# Fitting a nanobody to the helices of an Hpt domain

The surface this nanobody covers is mostly helical, with leucine and isoleucine side chains set among small polar residues. Beside them, a short loop and the following helix carry negative charges. The patch belongs to an Hpt domain-containing protein from Aureimonas ureilytica.

Target sequence: MKMSSCSQDLPVFDRTILLTNCGGDETLVGEIEGLLLAQLSVARRSLREVAPDERMGIAHALKGTARSCGALRLGDLAARLEGEPEAEENVASVTEAILSLEETLRADLACVTGAG

Starting nanobody: QVQLVESGGGSVQAGGSLRLSCAASGKNLNFYAFGWFRQAPGKEREGVAALIPVFGTTYYADSVKGRFTVSLDNAKNTVYLQMNSLKPEDTALYYCAAGRPRKLGLLLPDEVDYWGQGTQVTVSA

Modelled complex:
């Protein structure tokens, strides 16, 4: 399938994908969301600090994790960063997508676990 | 529910290699934390490696870093532990373990929800 030329057409978070991959287990969804938030925070900080060749590794990990968890916009932008790790606009785009995903996950996690 | 069956244990001389396999069955396997533990006679069970497939992250005890590699074959739902440069101190009963992902790191025994039956690894001098 050809990848979209505009990542804005992809959802920030498709919860159905995550829930399906968790076998309908809402508690597991919440556990994964919590760990994802921790990983996103580390990745966002690292991308500001590391050289382009280290960006590629971070982007590769983000791409796989994001797609598995239903964060398709971040997955697409991470794939672009992986392919062009020296492009500062790709770092900025991934950083913005991480922030948007973090906001969405915090809201969802509060509903799933009852924890705020 | 998750079920775990280990295989690949055996005897080897120091410096040798073994590959342990853990056939996993159940739902949501990519979203569980998997680990390998070992228990030598008279010692407590200790975690040696862990893998969280959804994040693609692996963790190792200091005593095995650089010698052991944990991995997952998604097509076979099988977790592997490649053990290289084996030492007599690696002699133990090795257990595959799975648990809900509570943190990024090695599993603790009380975090494990499912245990395998164990497979013996013996390393002779």
């Amino acid at each position: 399938m050809k990848m979209s030329s505009c990542s804005q057409d992809l959802p920030v978070f498709d919860r159905t994908i995550l829930l399906t991959n968790c076998g309908g287990d809402e508690t597991l969804v919440g556990e994964i969301e919590g760990l994802l938030l921790a990983q996103l925070s580390v990745a966002r900080r690292s991308l500001r600090e590391v050289a382009p060749d280290e960006r590629m590794g971070i982007a590769h990990a983000l791409k796989g994790t994001a797609r598995s968890c239903g964060a398709l916009r971040l997955g697409d932008l991470a794939a672009r960063l992986e392919g062009e790790p020296e492009a500062e606009e790709n770092v900025a785009s991934v950083t913005e997508a991480i922030l948007s995903l973090e906001e969405t996950l915090r809201a969802d996690l509060a509903c799933v676990t009852g924890a705020g | 529910q998750v079920q775990l069956v280990e295989s690949g244990g055996g005897s080897v001389q120091a410096g040798g290699s073994l590959r342990l396999s853990c056939a996993a069955s159940g739902k949501n396997l990519n979203f569980y934390a998997f680990g390998w533990f070992r228990q030598a006679p008279g010692k407590e069970r200790e975690g040696v490696a862990a893998l969280i497939p959804v994040f693609g992250t692996t963790y190792y005890a200091d005593s095995v870093k650089g010698r052991f590699t944990v991995s997952l074959d998604n097509a076979k739902n099988t977790v592997y532990l490649q053990m290289n440069s084996l030492k007599p101190e690696d002699t133990a009963l090795y257990y595959c373990a799975a648990g809900r992902p509570r943190k990024l790191g090695l599993l603790l025994p009380d975090e494990v929800d499912y245990w395998g039956q164990g497979t013996q690894v013996t390393v002779s001098a």

Every structure and outcome here is computed, with predicted complexes scored at their interface, and nothing is measured. Residues are numbered sequentially along each chain rather than by an antibody scheme.

All three of the nanobody's binding loops reach the target at the start. In CDR1, Phe31 rests among the target's Leu18, Cys22, Leu28 and Ile32, while Asn28 hydrogen-bonds to the target's backbone. In CDR2, Phe55 lies against the target's Leu35 and Leu36, and the backbone of Val54 hydrogen-bonds to its Thr65. In CDR3, Arg100 forms salt bridges with the target's Asp25 and Glu31, while Pro101 and Leu104 lean on its Leu35.

Each round mutates the best design so far and is compared with it.

## Round 1: K103R

K103R, in CDR3, ranks better than the starting design and is kept. Lysine only grazes the target's Leu35, and arginine does the same. The positive charge stays, now spread over a broader, flatter group, but the contacts do not explain the gain.

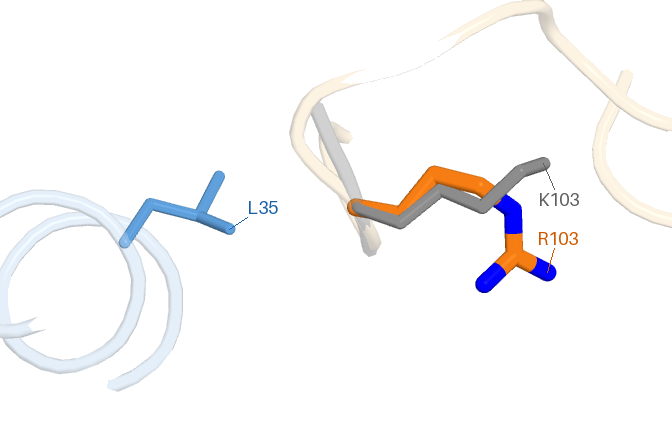
K103R beside the target's Leu35, with the old side chain in gray, the new one in orange and target residues in blue. These views use one predicted model apiece and draw its polar contacts as dashes; the text goes by what most predictions agree on, which may be fewer bonds.

## Round 2: L104F

With L104F next door, the design scores above the best so far, and the mutation carries forward. Leucine rests on the target's Leu35, while phenylalanine holds that contact and also reaches Gln39. The larger ring probably covers more of the helix while remaining a good hydrophobic partner for Leu35.

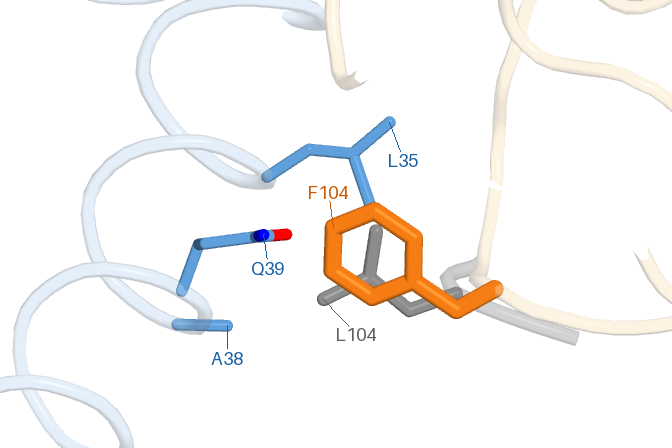
L104F with the target's Leu35, Ala38 and Gln39.

## Round 3: T57S

T57S, in CDR2, leaves the ranking about where it was and is not adopted. Threonine brushes the target's Gln39, whereas serine, a methyl group smaller, has no lasting contact. The binder's Phe104 also trades Gln39 for the target's Ala38. Neither light touch on Gln39 seems to matter much.

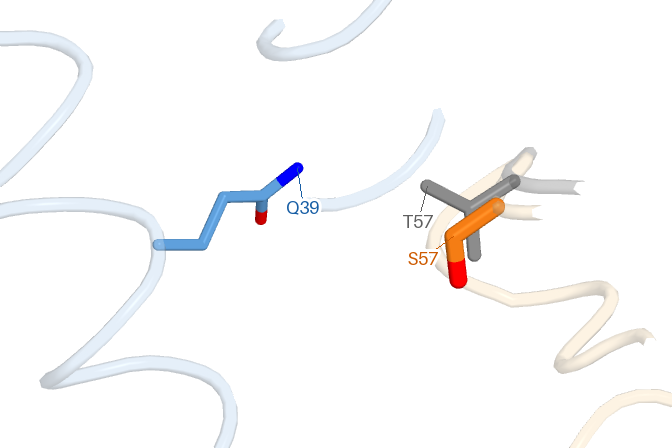
T57S and the target's Gln39.

## Round 4: F31Q

F31Q, in CDR1, makes the design far less likely to bind, by the model, so Phe31 stays. Its ring nestles against the target's Leu18, Asn21, Cys22, Ile32 and Ser68. With glutamine, the nanobody cannot be placed reliably, leaving no new contacts to read. A flexible, polar amide is probably a poor substitute for a flat ring in this largely nonpolar hollow.

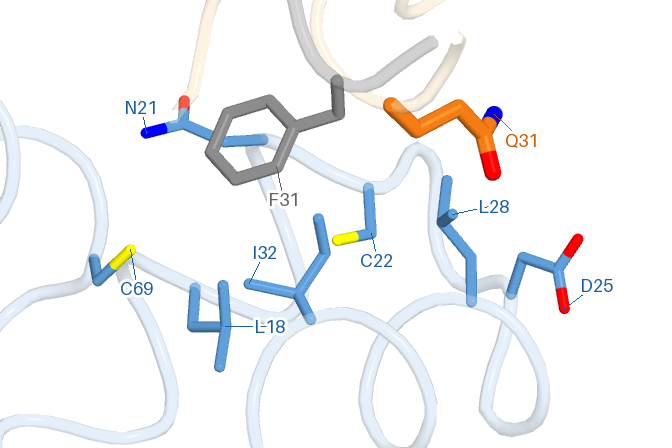
F31Q laid onto the earlier design's pose, among target residues including Leu18, Asn21, Cys22 and Ile32.

## Round 5: N28Q, F31H and F104V

Together, N28Q and F31H in CDR1 and F104V in CDR3 rank far worse, and all are discarded. Beforehand, Asn28 touches the target's Asn21 and hydrogen-bonds to its backbone, Phe31 fills its hollow, and Phe104 covers the target's Leu35 and Gln39. Afterward, the prediction settles on no dependable arrangement.

Glutamine lengthens the side chain at 28, histidine puts a smaller polar ring at 31, and valine shortens the reach at 104. Round 4 makes position 31 a suspect, but the effects cannot be separated.

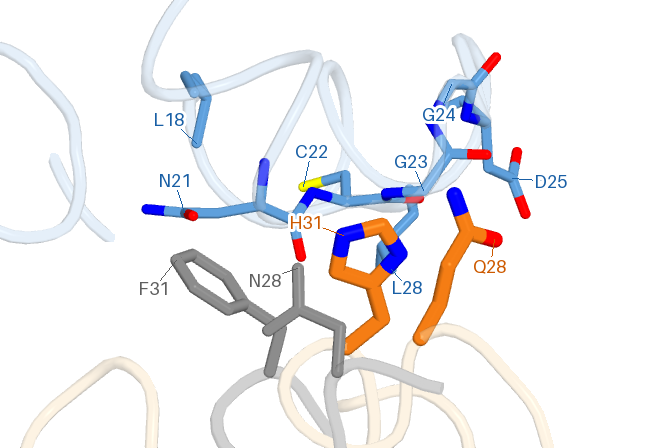
F31H and N28Q laid onto the earlier design's pose, near target residues including Leu18, Asn21, Cys22 and Gly23.

## Round 6: N28Y, F31Y and F55I

The combination of N28Y and F31Y in CDR1 with F55I in CDR2 scores far below the best design so far and is dropped. The nanobody docks differently. Tyr28 has no consistent partner, and Tyr31 sits against the target's Asp25, Thr27, Leu28 and Glu31, hydrogen-bonding to Asp25. Where Phe55 covered the target's Ile32, Leu35, Leu36 and Thr65, Ile55 only skims Leu18, Ile32, Ser68 and Cys69.

Tyrosine's hydroxyl may suit the acidic edge better than the hollow, although any of these mutations could be driving the move. A new hydrogen bond is no guarantee of a better design.

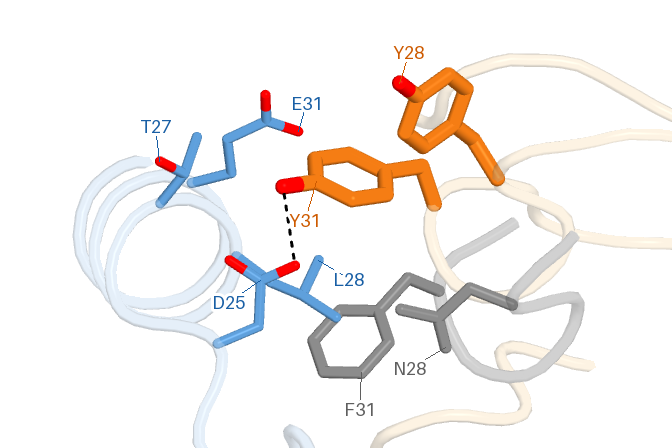
F31Y and N28Y, with the old binder laid onto the new pose, by the target's Asp25, Thr27, Leu28 and Glu31.

## Round 7: F31I

On its own, F31I ranks far worse and is set aside. The ring's contacts around the target's Leu18, Cys22 and Ile32 give way to an uncertain placement of the whole nanobody. Since isoleucine is also hydrophobic, greasiness alone appears insufficient. The hollow probably needs phenylalanine's size and flat shape too.

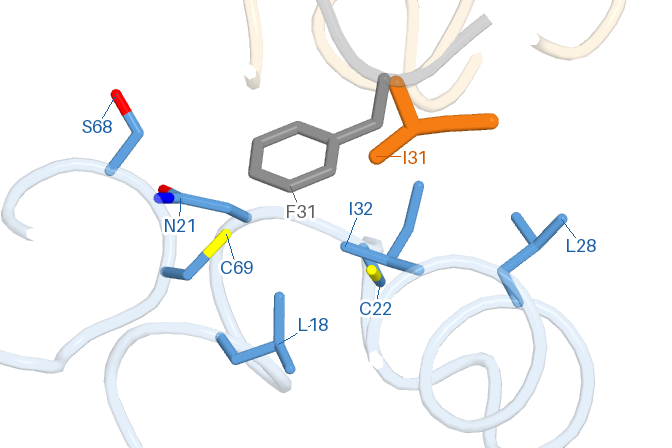
F31I among the target's Leu18, Asn21, Cys22, Leu28, Ile32, Ser68 and Cys69.

## Round 8: R100L

R100L, in CDR3, drops the score far below the best design so far, so arginine remains. Here Arg100 lies against the target's Glu31 and forms a salt bridge with it, while leucine finds no stable contact. The nanobody shifts, with Asn28 losing its packing against the target's Asn21 and Phe104 leaving Gln39. A positive charge facing the acidic edge likely helps hold the binder in position.

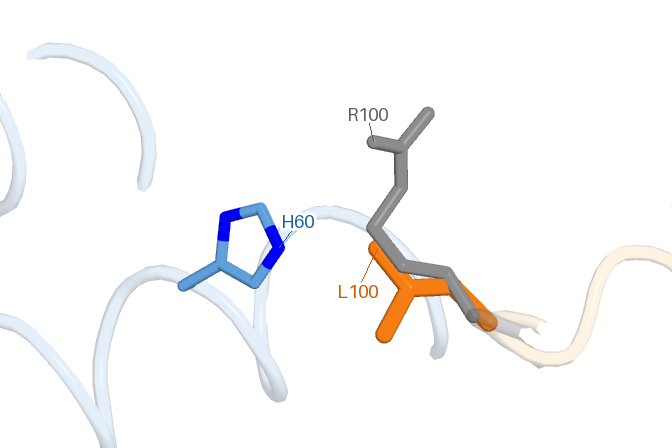
R100L, with the old binder laid onto the new pose and the target's His60 drawn.

## Round 9: R102A

The design ranks worse with R102A, also in CDR3, and the mutation is not kept. Arginine has only a glancing contact with the target's Leu35, and alanine is similarly loose against Glu31 and Leu35. The binder's Phe104 slips off the target's Gln39, but that also happened harmlessly in round 3. These contacts offer no clear reason for the decline.

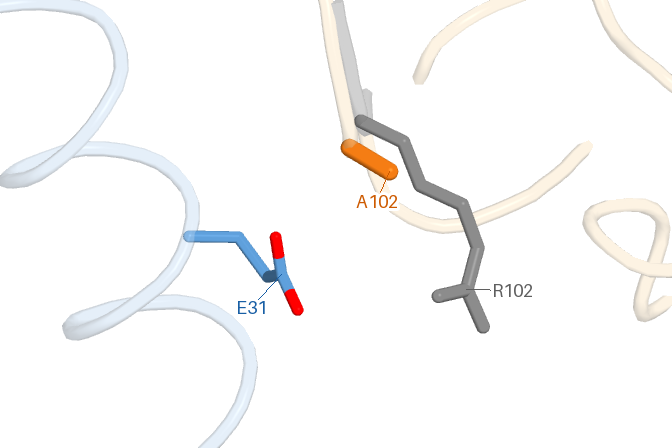
R102A near the target's Glu31.

## Round 10: G99A

G99A, near the base of CDR3, scores above the best design so far and joins K103R and L104F. Neither glycine nor alanine makes steady contact with the target. The changes lie further along the loop, where Pro101 moves from the target's Leu35 to Ile32 and Phe104 lets go of Gln39. Alanine restricts the backbone more than glycine does, so it may help by steadying the loop.

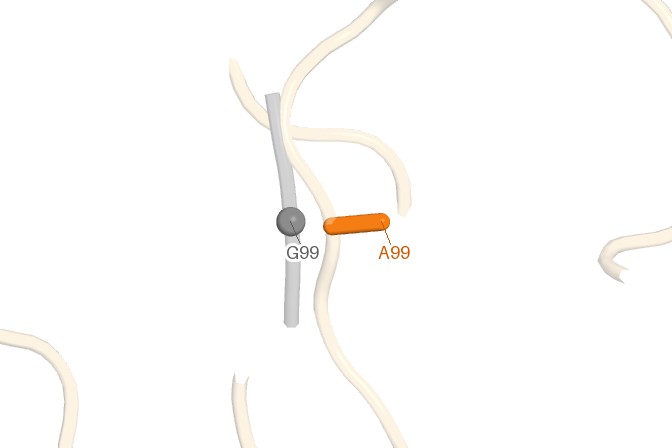
G99A, with no target residue close enough to be drawn.

## Round 11: F104R

By the model, F104R leaves the nanobody far less likely to bind, and phenylalanine stays. The ring sits on the target's Leu35, whereas arginine merely brushes Leu35, Ala38 and Gln39. The binder's Pro101 also returns from the target's Ile32 to Leu35. This uncharged stretch of helix probably prefers a hydrophobic cover, consistent with phenylalanine's gain over leucine.

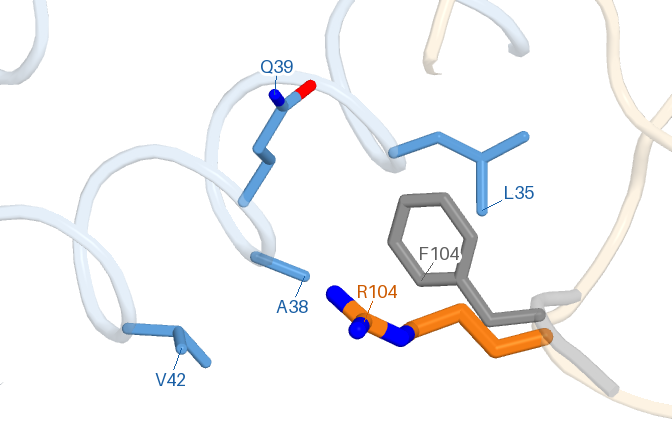
F104R alongside the target's Leu35, Ala38, Gln39 and Val42.

## Round 12: V54W

V54W, in CDR2, ranks far worse and goes no further. Val54 hydrogen-bonds to the target's Thr65 through its backbone, but with tryptophan no trustworthy complex emerges. Tryptophan has the same backbone atoms, so the likely problem is a bulky side chain that keeps the loop from approaching closely.

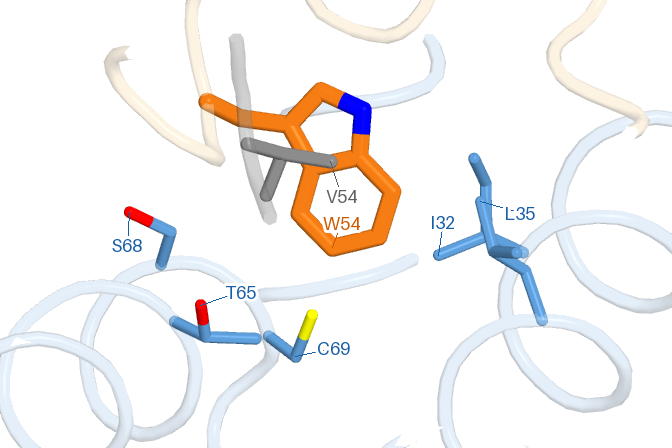
V54W with the target's Ile32, Leu35, Thr65, Ser68 and Cys69.

## Round 13: R100K

R100K scores about level with the best design so far, which keeps its arginine. In that design, Arg100 forms salt bridges with the target's Asp25 and Glu31 and lies along Thr27, Leu28 and Glu31. Lysine retains the Asp25 bridge and the Leu28 contact, while the binder's Pro101 picks up the target's Leu35. Set beside R100L, this suggests that a long, positive side chain matters more than arginine's particular contacts.

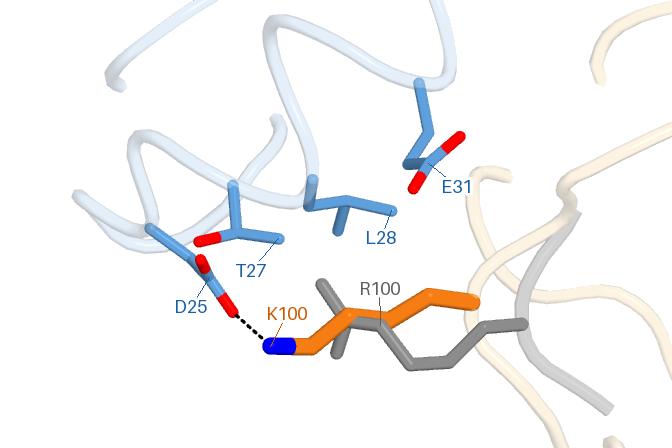
R100K facing the target's Asp25, Thr27, Leu28 and Glu31.

## Round 14: F31A, F55L and R102N

Changing all three loops with F31A, F55L and R102N ranks far worse, and none is retained. Ala31 touches only the target's Leu28. Leu55 gives up the ring's broad contact, from the target's Ile32 to Gln39 and Thr65, for a backbone hydrogen bond to Ser68. Asn102, like arginine, just grazes the target's Leu35.

The nanobody shifts, and Phe104 gains the target's Leu36 and Gln39. However, the Val54 hydrogen bond, Arg100's bridge to the target's Asp25 and Asn28's contact with its Cys22 all disappear. Removing both rings is a plausible cause, though individual blame cannot be assigned.

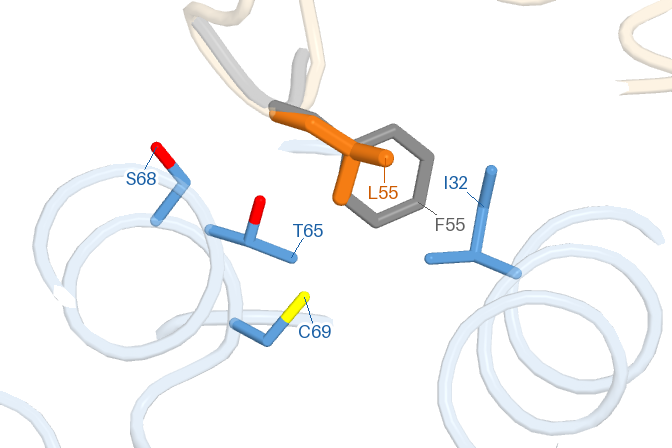
F55L, with the old binder laid onto the new pose, near the target's Ile32, Thr65, Ser68 and Cys69.

## Round 15: N28G, T57S and R102H

N28G, T57S and R102H, one in each loop, together rank better and are all kept. Asn28 rested on the target's Cys22, while glycine lightly touches Asn21, Cys22, Gly23 and Leu28, and the neighboring binder residue Lys27 now meets Gly23. Position 57 makes no regular contact either way.

His102 settles against the target's Glu31, where arginine had only grazed Leu35. Meanwhile, Arg100 releases Glu31, and Pro101 exchanges the target's Leu28 for Leu35. Glycine may let CDR1 lie closer, and histidine may fit well beside Glu31. T57S was neutral in an earlier design, but the gain belongs to the set.

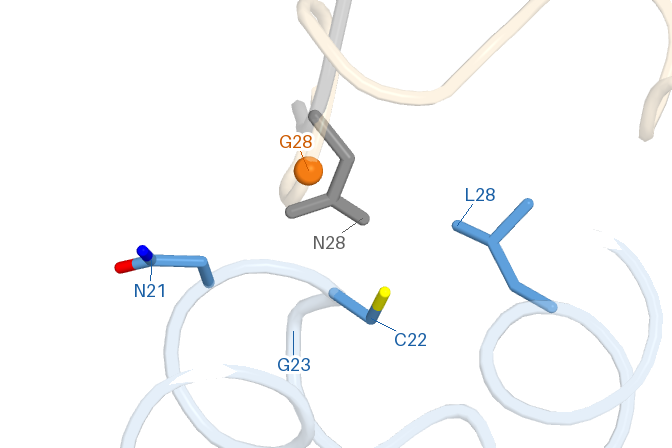
N28G beside the target's Asn21, Cys22, Gly23 and Leu28.

## The resulting design

The best design overall carries N28G, T57S, G99A, R102H, K103R and L104F. It ranks far better than the start, and its interface is predicted with confidence.

Final nanobody: QVQLVESGGGSVQAGGSLRLSCAASGKGLNFYAFGWFRQAPGKEREGVAALIPVFGSTYYADSVKGRFTVSLDNAKNTVYLQMNSLKPEDTALYYCAAARPHRFGLLLPDEVDYWGQGTQVTVSA

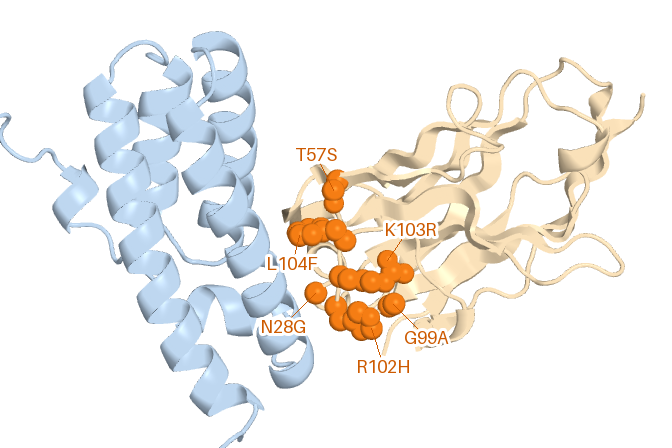
The whole final complex, with the target in pale blue, the binder in pale orange and side chains that differ from the start as orange spheres.

## What this target wants from a binder

The predictions favor phenylalanine at binder position 31, in the hollow around the target's Leu18, Cys22 and Ile32. They also favor a hydrophobic ring at 104, over the target's Leu35. Phe55 spans the target's Ile32, Leu35, Leu36, Gln39 and Thr65 and looks worth keeping, although it was only replaced alongside other mutations.

Position 100 does well with arginine or lysine facing the target's Asp25 and Glu31, and a compact valine at 54 allows the backbone hydrogen bond to Thr65. Ala99 and Arg103 help despite little or no direct contact, while Gly28, Ser57 and His102 are favored only as a group.

The predictions argue against giving up the phenylalanine at 31, even for another hydrophobic residue. They also disfavor tryptophan's bulk at 54, losing the charge at 100, trimming 102 to alanine and putting a charged arginine at 104.